# Editing a minibinder against a C-type lysozyme inhibitor domain

The target is a C-type lysozyme inhibitor domain-containing protein from unclassified Alphaproteobacteria.

Target sequence: MIEKFVFKFFVVLTTTFFLSSCEKFKRFGQEKYLCSENKLSINQIDIIKTNSIKKAYMVIEGQEVPIQIESIDKNEILLFSNNFKIKINKNNNEVSISDENKIHFLKCESETFNM

Starting binder: MDELIKMLEEARAEFKRQNASPGMQSVAMMLLHMARDEKEGQPYSLEELFEDLLEEAEDNPEVREFVLYVKIQYLLNQ

Backbone model:
């Protein structure tokens, strides 16, 4: 009798922990970084995601160009293409773009939308 | 596919002009870029995106209606 009660209590606790893990599933969202005029003519960076799909895009010289996502975490976003890497600091919206020779810093403002 | 992309380009421009909701503008952007990626042979399909969007826009009927319309056009043009 006591063993069955302890087993049921343990199962309930385990189920509760699994339910808390369901908060990891994210809904559709967009993080838009609108950048001030700069020498690279990069005006905007977008990260758009659903539960299962993540894509990033950059507007450069008026052209929307796909870029690859290396990583996204709480504090930073790392993006890359064949020629350069992009680092976005989510705490201060500082954006750096680097190639083999130079690092450029952009001032951008973030806009976020979540469904 | 070219017809779908043209439709999505026009919808995105119209949503910007009329200051449509953030959901409409963001979804139109993602649909357009995924359609272009599929046309260029990327391993995605728009069908996976439609499934995610319809589930994730459950509380946004205008976005759901737009996604359904795009999905119907996609399926009719295959």
């Amino acid at each position: 009798m006591i063993e069955k009660f302890v087993f049921k209590f343990f199962v309930v606790l385990t189920t509760t922990f699994f339910l808390s893990s369901c908060e990891k599933f994210k809904r559709f969202g967009q993080e838009k970084y609108l950048c001030s005029e700069n020498k690279l003519s990069i005006n905007q960076i977008d990260i758009i995601k659903t539960n299962s799909i993540k894509k990033a895009y950059m507007v450069i010289e008026g052209q929307e160009v796909p870029i690859q996502i290396e990583s996204i975490d709480k504090n930073e976003i790392l993006l890359f293409s064949n020629n350069f890497k992009i680092k976005i600091n989510k705490n201060n919206n500082e954006v750096s773009i680097s190639d083999e020779n130079k690092i450029h810093f952009l001032k951008c403002e973030s806009e976020t939308f979540n469904m | 596919m070219d017809e779908l992309i043209k439709m999505l380009e026009e919808a995105r421009a119209e949503f910007k002009r009329q200051n449509a909701s953030p959901g409409m503008q963001s979804v139109a952007m993602m649909l357009l870029h995924m359609a272009r990626d599929e046309k260029e042979g990327q391993p995605y399909s728009l069908e996976e995106l439609f499934e995610d969007l319809l589930e994730e826009a459950e509380d946004n009927p205008e976005v759901r209606e737009f996604v359904l319309y795009v999905k119907i056009q996609y399926l009719l043009n295959q």

However plausible they look, all structures and binding effects here are predictions, not measurements.

## S26->G

How does the binder edit S26->G compare with the starting design?

Result: It probably underperforms it. S26, on helix 2, lies against target F28 and Q30 and hydrogen-bonds to Q30. Glycine has no side chain for this and may weaken the helix. The variant has no reliable pose.

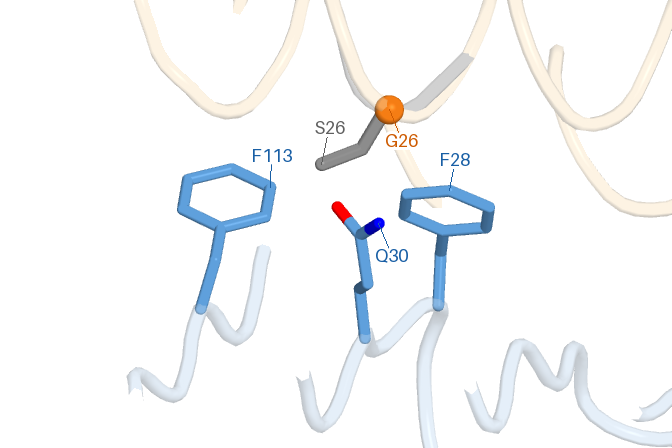
S26->G overlaid on the earlier pose near target F28, Q30 and F113, with the old side chain gray, the new orange and target residues blue. Only one of the repeated predictions is pictured each time, with dashes for its possible hydrogen bonds; the text goes by what most predictions agree on, which may be fewer bonds.

## G23->N

If we introduce G23->N, does predicted binding go down?

Result: Yes, it drops. G23, on helix 2, only grazes target F113 and M115. Asparagine may crowd them, though the variant's placement is too uncertain to tell.

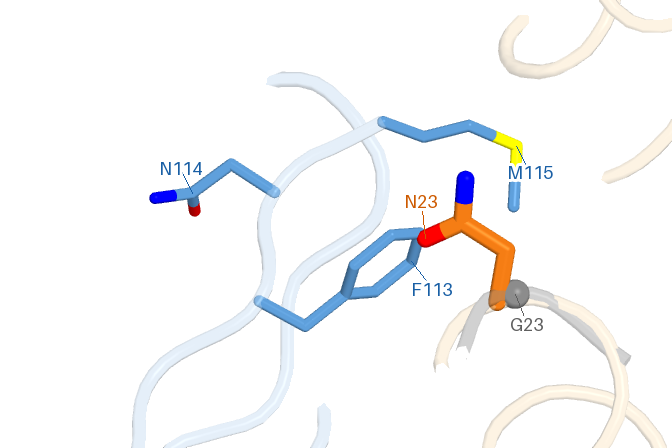
G23->N overlaid on the earlier pose near target F113, N114 and M115.

## M29->V

Would you expect M29->V to loosen the binder's hold?

Result: Yes, the modelled hold loosens. M29 reaches from helix 2 to target D46, I48 and Y57. No dependable pose emerges with valine, which is probably too short to span this patch.

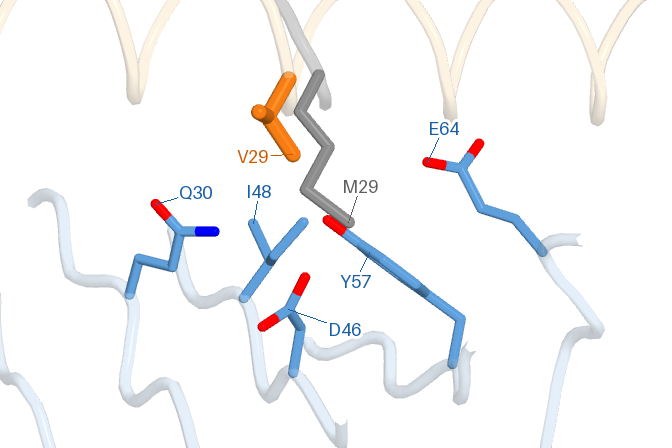
M29->V near target D46, I48 and Y57.

## E56->K

If we make E56->K, do we lose predicted affinity?

Result: Yes, it falls. E56, on helix 3, rests against target R27, T50 and N51 and hydrogen-bonds to the backbone of target F28 and N51. Lysine cannot accept hydrogen bonds with its side chain and may repel R27. The pose becomes uncertain.

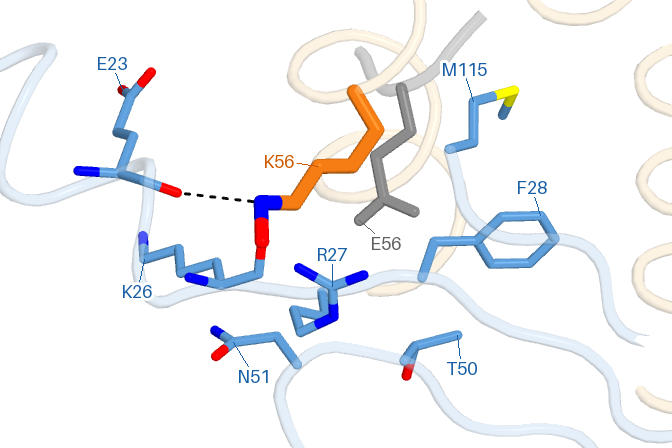
E56->K near target R27, F28, T50 and N51.

## N60->Y

Statement: N60->Y would impair recognition of the target. True?

Result: Not true; predicted recognition improves greatly. Loop residue N60 has no lasting contact, whereas tyrosine settles against target F113 and M115, plausibly burying their hydrophobic surface. Binder M30 also gains contact with target K49. This variant becomes the best design so far.

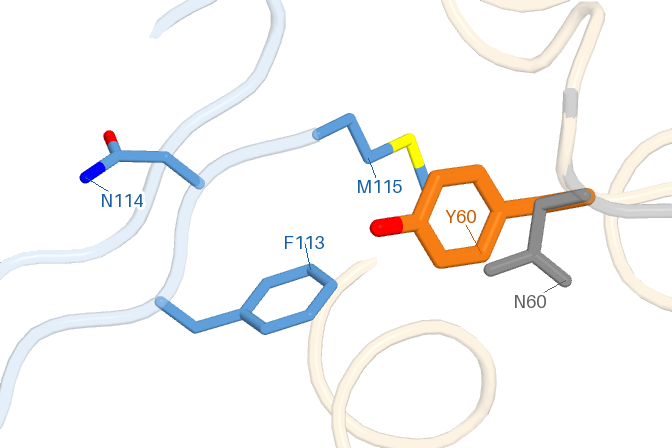
N60->Y near target F113, N114 and M115.

## S26->A, L53->P and E55->P

How do S26->A, L53->P and E55->P together compare with the best design so far?

Result: The variant probably underperforms it by a wide margin. Alanine cannot make S26's hydrogen bond to target Q30. The prolines replace L53, which touches target F28, and E55, which brushes target R27, and they likely disrupt helix 3. No reliable pose remains, and no single edit can be blamed.

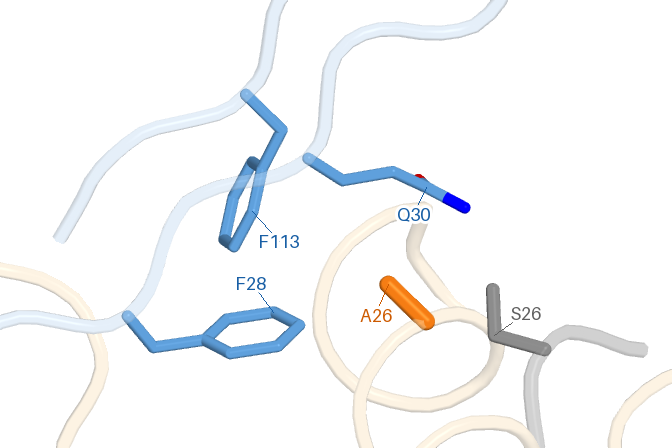
S26->A near target F28, Q30 and F113.

## M29->F, L49->N and E56->A

If we introduce M29->F, L49->N and E56->A, does predicted binding go down?

Result: No, it goes up. F29 keeps methionine's partners and extends its broad ring to target Q30 and E64. On helix 3, position 49 trades packing against target I53 for a hydrogen bond to target N51. A56 gives up glutamate's hydrogen bonds and nestles against target F28 and M115.

The pose shifts: binder S26 and V27 leave target F28, while binder S26, M34 and Y44 meet target F113, T50 and I53, respectively. Credit belongs to the set, and all three edits carry forward.

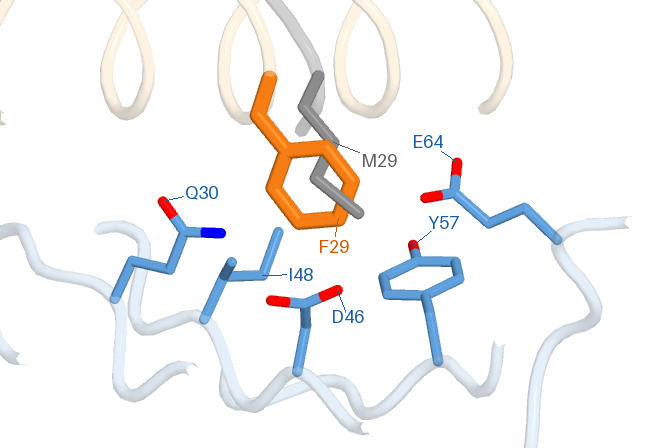
M29->F near target Q30, D46, I48, Y57 and E64.

## R12->L

Would you expect R12->L to loosen the binder's hold?

Result: No, the modelled hold tightens. R12, on helix 1, forms a salt bridge with target E64, while leucine makes no persistent target contact, so the contacts do not explain the gain. Binder H33 and R36 engage E64 in this variant, which may make R12 dispensable. The edit is kept.

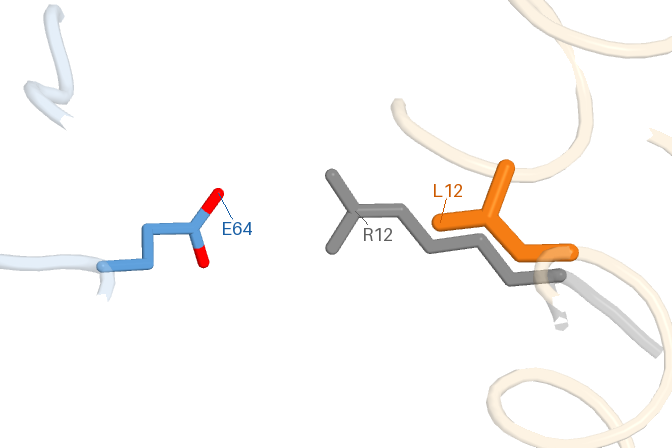
R12->L near target E64.

## M30->Q

If we make M30->Q, do we lose predicted affinity?

Result: Yes, it falls sharply. M30, on helix 2, fits against target F28, G29, I48 and T50, and glutamine only skims them. Its polar amide probably suits this largely nonpolar site poorly. A new hydrogen bond from binder Q25 to target K32 does not compensate.

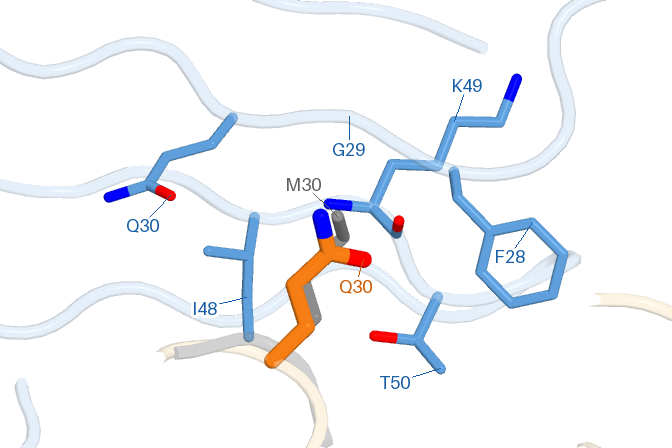
M30->Q near target F28, G29, I48 and T50.

## S26->G, M30->F and D37->E

Statement: S26->G, M30->F and D37->E together would impair recognition. True?

Result: True, predicted recognition is badly impaired. G26 loses the hydrogen bond to target Q30, and F30 loses contact with target G29. On helix 2, E37 preserves the salt bridge to target K55 and adds a hydrogen bond to target Y57. The pose moves, separating binder M34, Y44 and N49 from target T50, I53 and N51. This variant alone cannot apportion the damage.

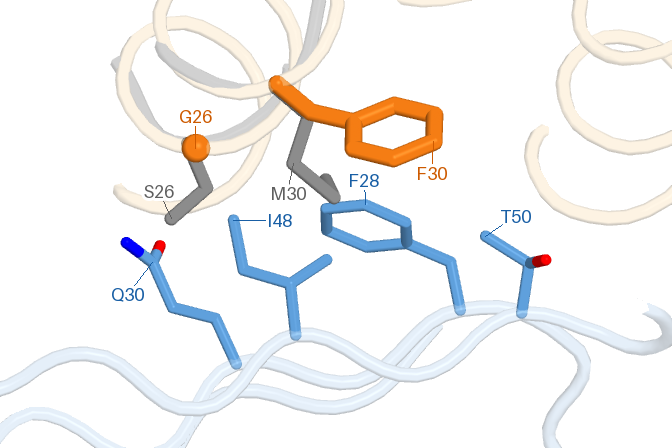
M30->F and S26->G near target F28, Q30, I48 and T50, with the old binder overlaid on the new pose.

## F29->M, A56->E and Y60->N

How do F29->M, A56->E and Y60->N together compare with the best design so far?

Result: The variant probably underperforms it heavily. These reversions remove the ring lying on target I48 and Y57, the alanine beside target F28, and the ring against target F113 and M115. The pose is no longer dependable. Losing Y60, which helps on its own, likely contributes.

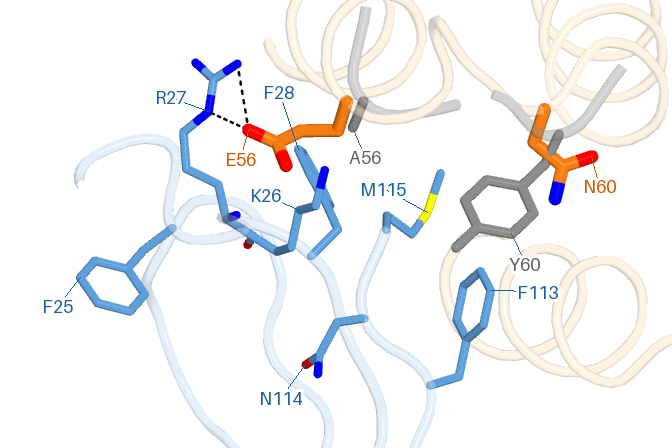
A56->E and Y60->N near target R27, F28, F113 and M115.

## M30->F

If we introduce M30->F alone, does predicted binding go down?

Result: Yes, it drops steeply. Phenylalanine still meets target F28, I48 and T50, but not G29. The binder shifts, bringing its S26 and V27 onto target F28 but pulling its M34, N49 and D52 away from target T50, N51 and R27. Since glutamine also fares badly, the site seems to need a side chain both nonpolar and flexible.

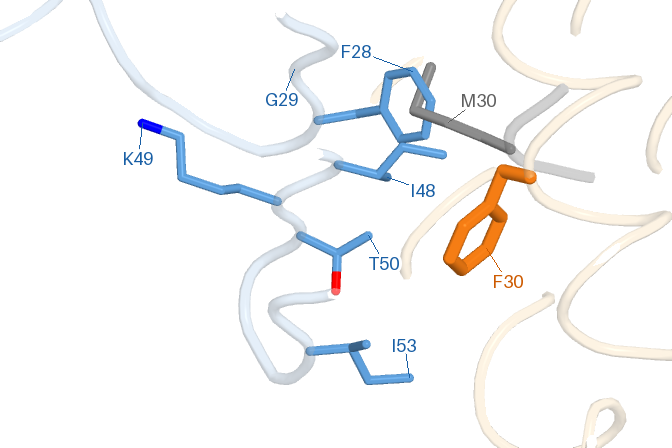
M30->F near target F28, G29, I48 and T50.

## E48->Q

Would you expect E48->Q to loosen the binder's hold?

Result: No, the modelled hold is about unchanged. In the current pose, neither side chain at this helix 3 position keeps contact with the target, so the charge probably matters little. The edit is not adopted.

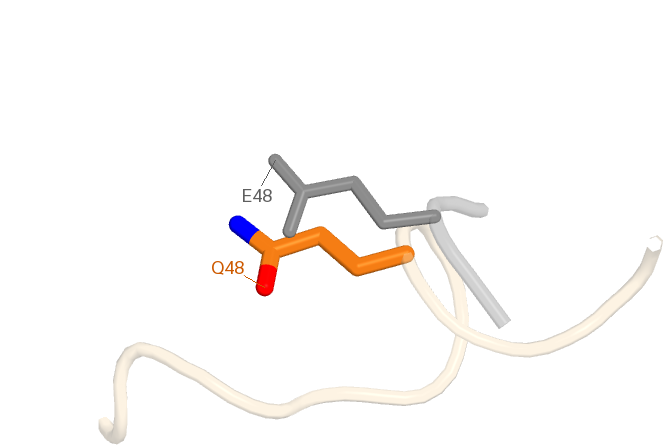
E48->Q, with no target residue close enough to draw.

## S26->G in the edited binder

If we make S26->G alone in the best design so far, do we lose predicted affinity?

Result: Yes, it falls markedly. Here S26 hydrogen-bonds to target Q30 and touches target F113. Glycine again leaves the pose unresolved, suggesting that the serine matters in both binding arrangements.

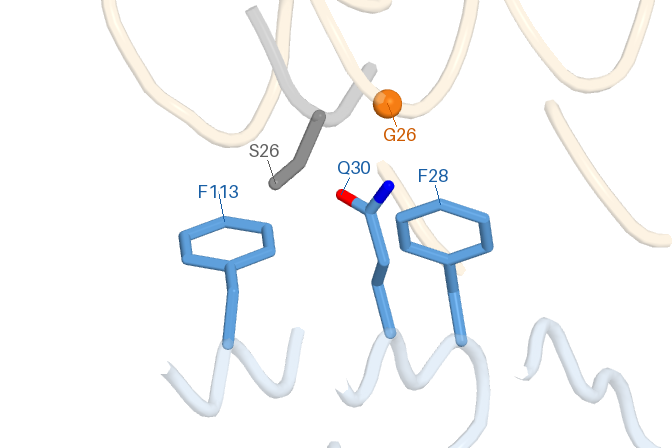
S26->G near target F28, Q30 and F113.

## G23->N in the edited binder

Statement: G23->N would impair recognition by the best design so far. True?

Result: True, predicted recognition is strongly impaired. Where glycine just grazes target F113, asparagine presses against it, and binder V27 and M30 also gain contact with it. The added contacts do not explain the loss, though a polar group may be unwelcome so near this ring.

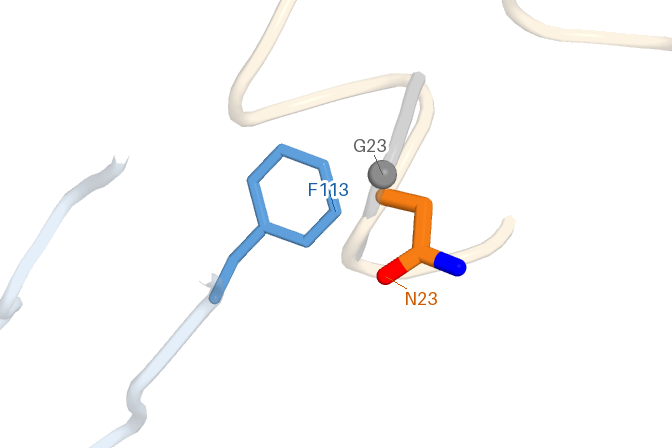
G23->N beside target F113.

## D37->R, D52->E and A56->Q

How do D37->R, D52->E and A56->Q together compare with the best design so far?

Result: The variant probably falls far short of it and has no trustworthy pose. Arginine puts a positive charge where D37 pairs with target K55. Glutamate lengthens D52, on helix 3, which bridges to target R27 and hydrogen-bonds to target N51. Glutamine adds polar bulk beside target F28 and M115. Any of these could contribute.

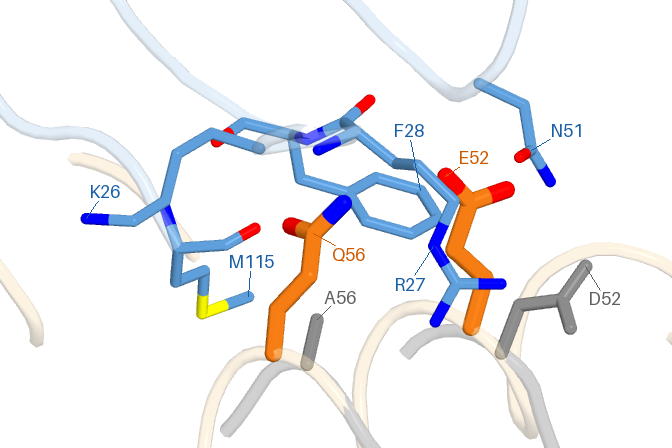
D52->E and A56->Q overlaid on the earlier pose near target R27, F28, N51 and M115.

## A56->V

If we introduce A56->V, does predicted binding go down?

Result: Yes, it drops a long way. Valine touches target F28 and M115 just as alanine does, so the contacts offer no explanation. Its branched side chain may fit this pose poorly or strain helix 3.

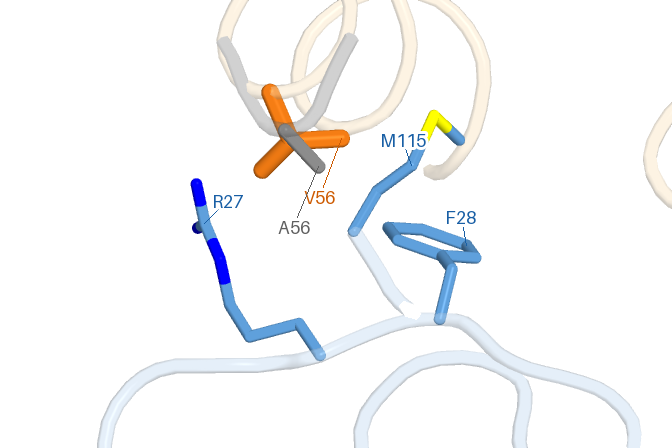
A56->V near target R27, F28 and M115.

## What this target wants

The best design overall carries R12->L, M29->F, L49->N, E56->A and N60->Y. It has a confidently modelled interface and is predicted to bind far better than the start.

Final binder: MDELIKMLEEALAEFKRQNASPGMQSVAFMLLHMARDEKEGQPYSLEENFEDLLEAAEDYPEVREFVLYVKIQYLLNQ

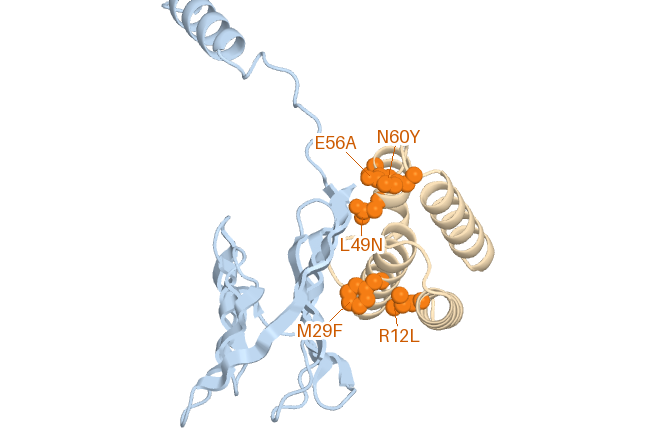
The final complex, with the target pale blue, the binder pale orange and side chains that differ from the start as orange spheres.

On binder helix 2, the predictions favor serine at 26 for target Q30 and flexible, nonpolar methionine at 30 for target F28 and I48. They also favor a large side chain at 29 over target I48 and Y57, with phenylalanine in the best combination. Beyond this helix, they favor tyrosine at 60 against target F113 and M115 and, in the final pose, small alanine at 56 beside target F28.

Polar contacts complete the modelled interface, though none is tested singly. Binder D37 pairs with target K55, binder D52 and E55 with target R27, and binder H33 and R36 with target E64, while binder N49 hydrogen-bonds to target N51. Position 12 does better with leucine than with its salt-bridging arginine, and position 48 tolerates losing its charge.

The predictions disfavor asparagine at 23, glycine at 26, valine at 29, glutamine or phenylalanine at 30, and lysine or valine at 56. Prolines in helix 3 and a positive charge at 37 also look risky, although they appear only alongside other edits.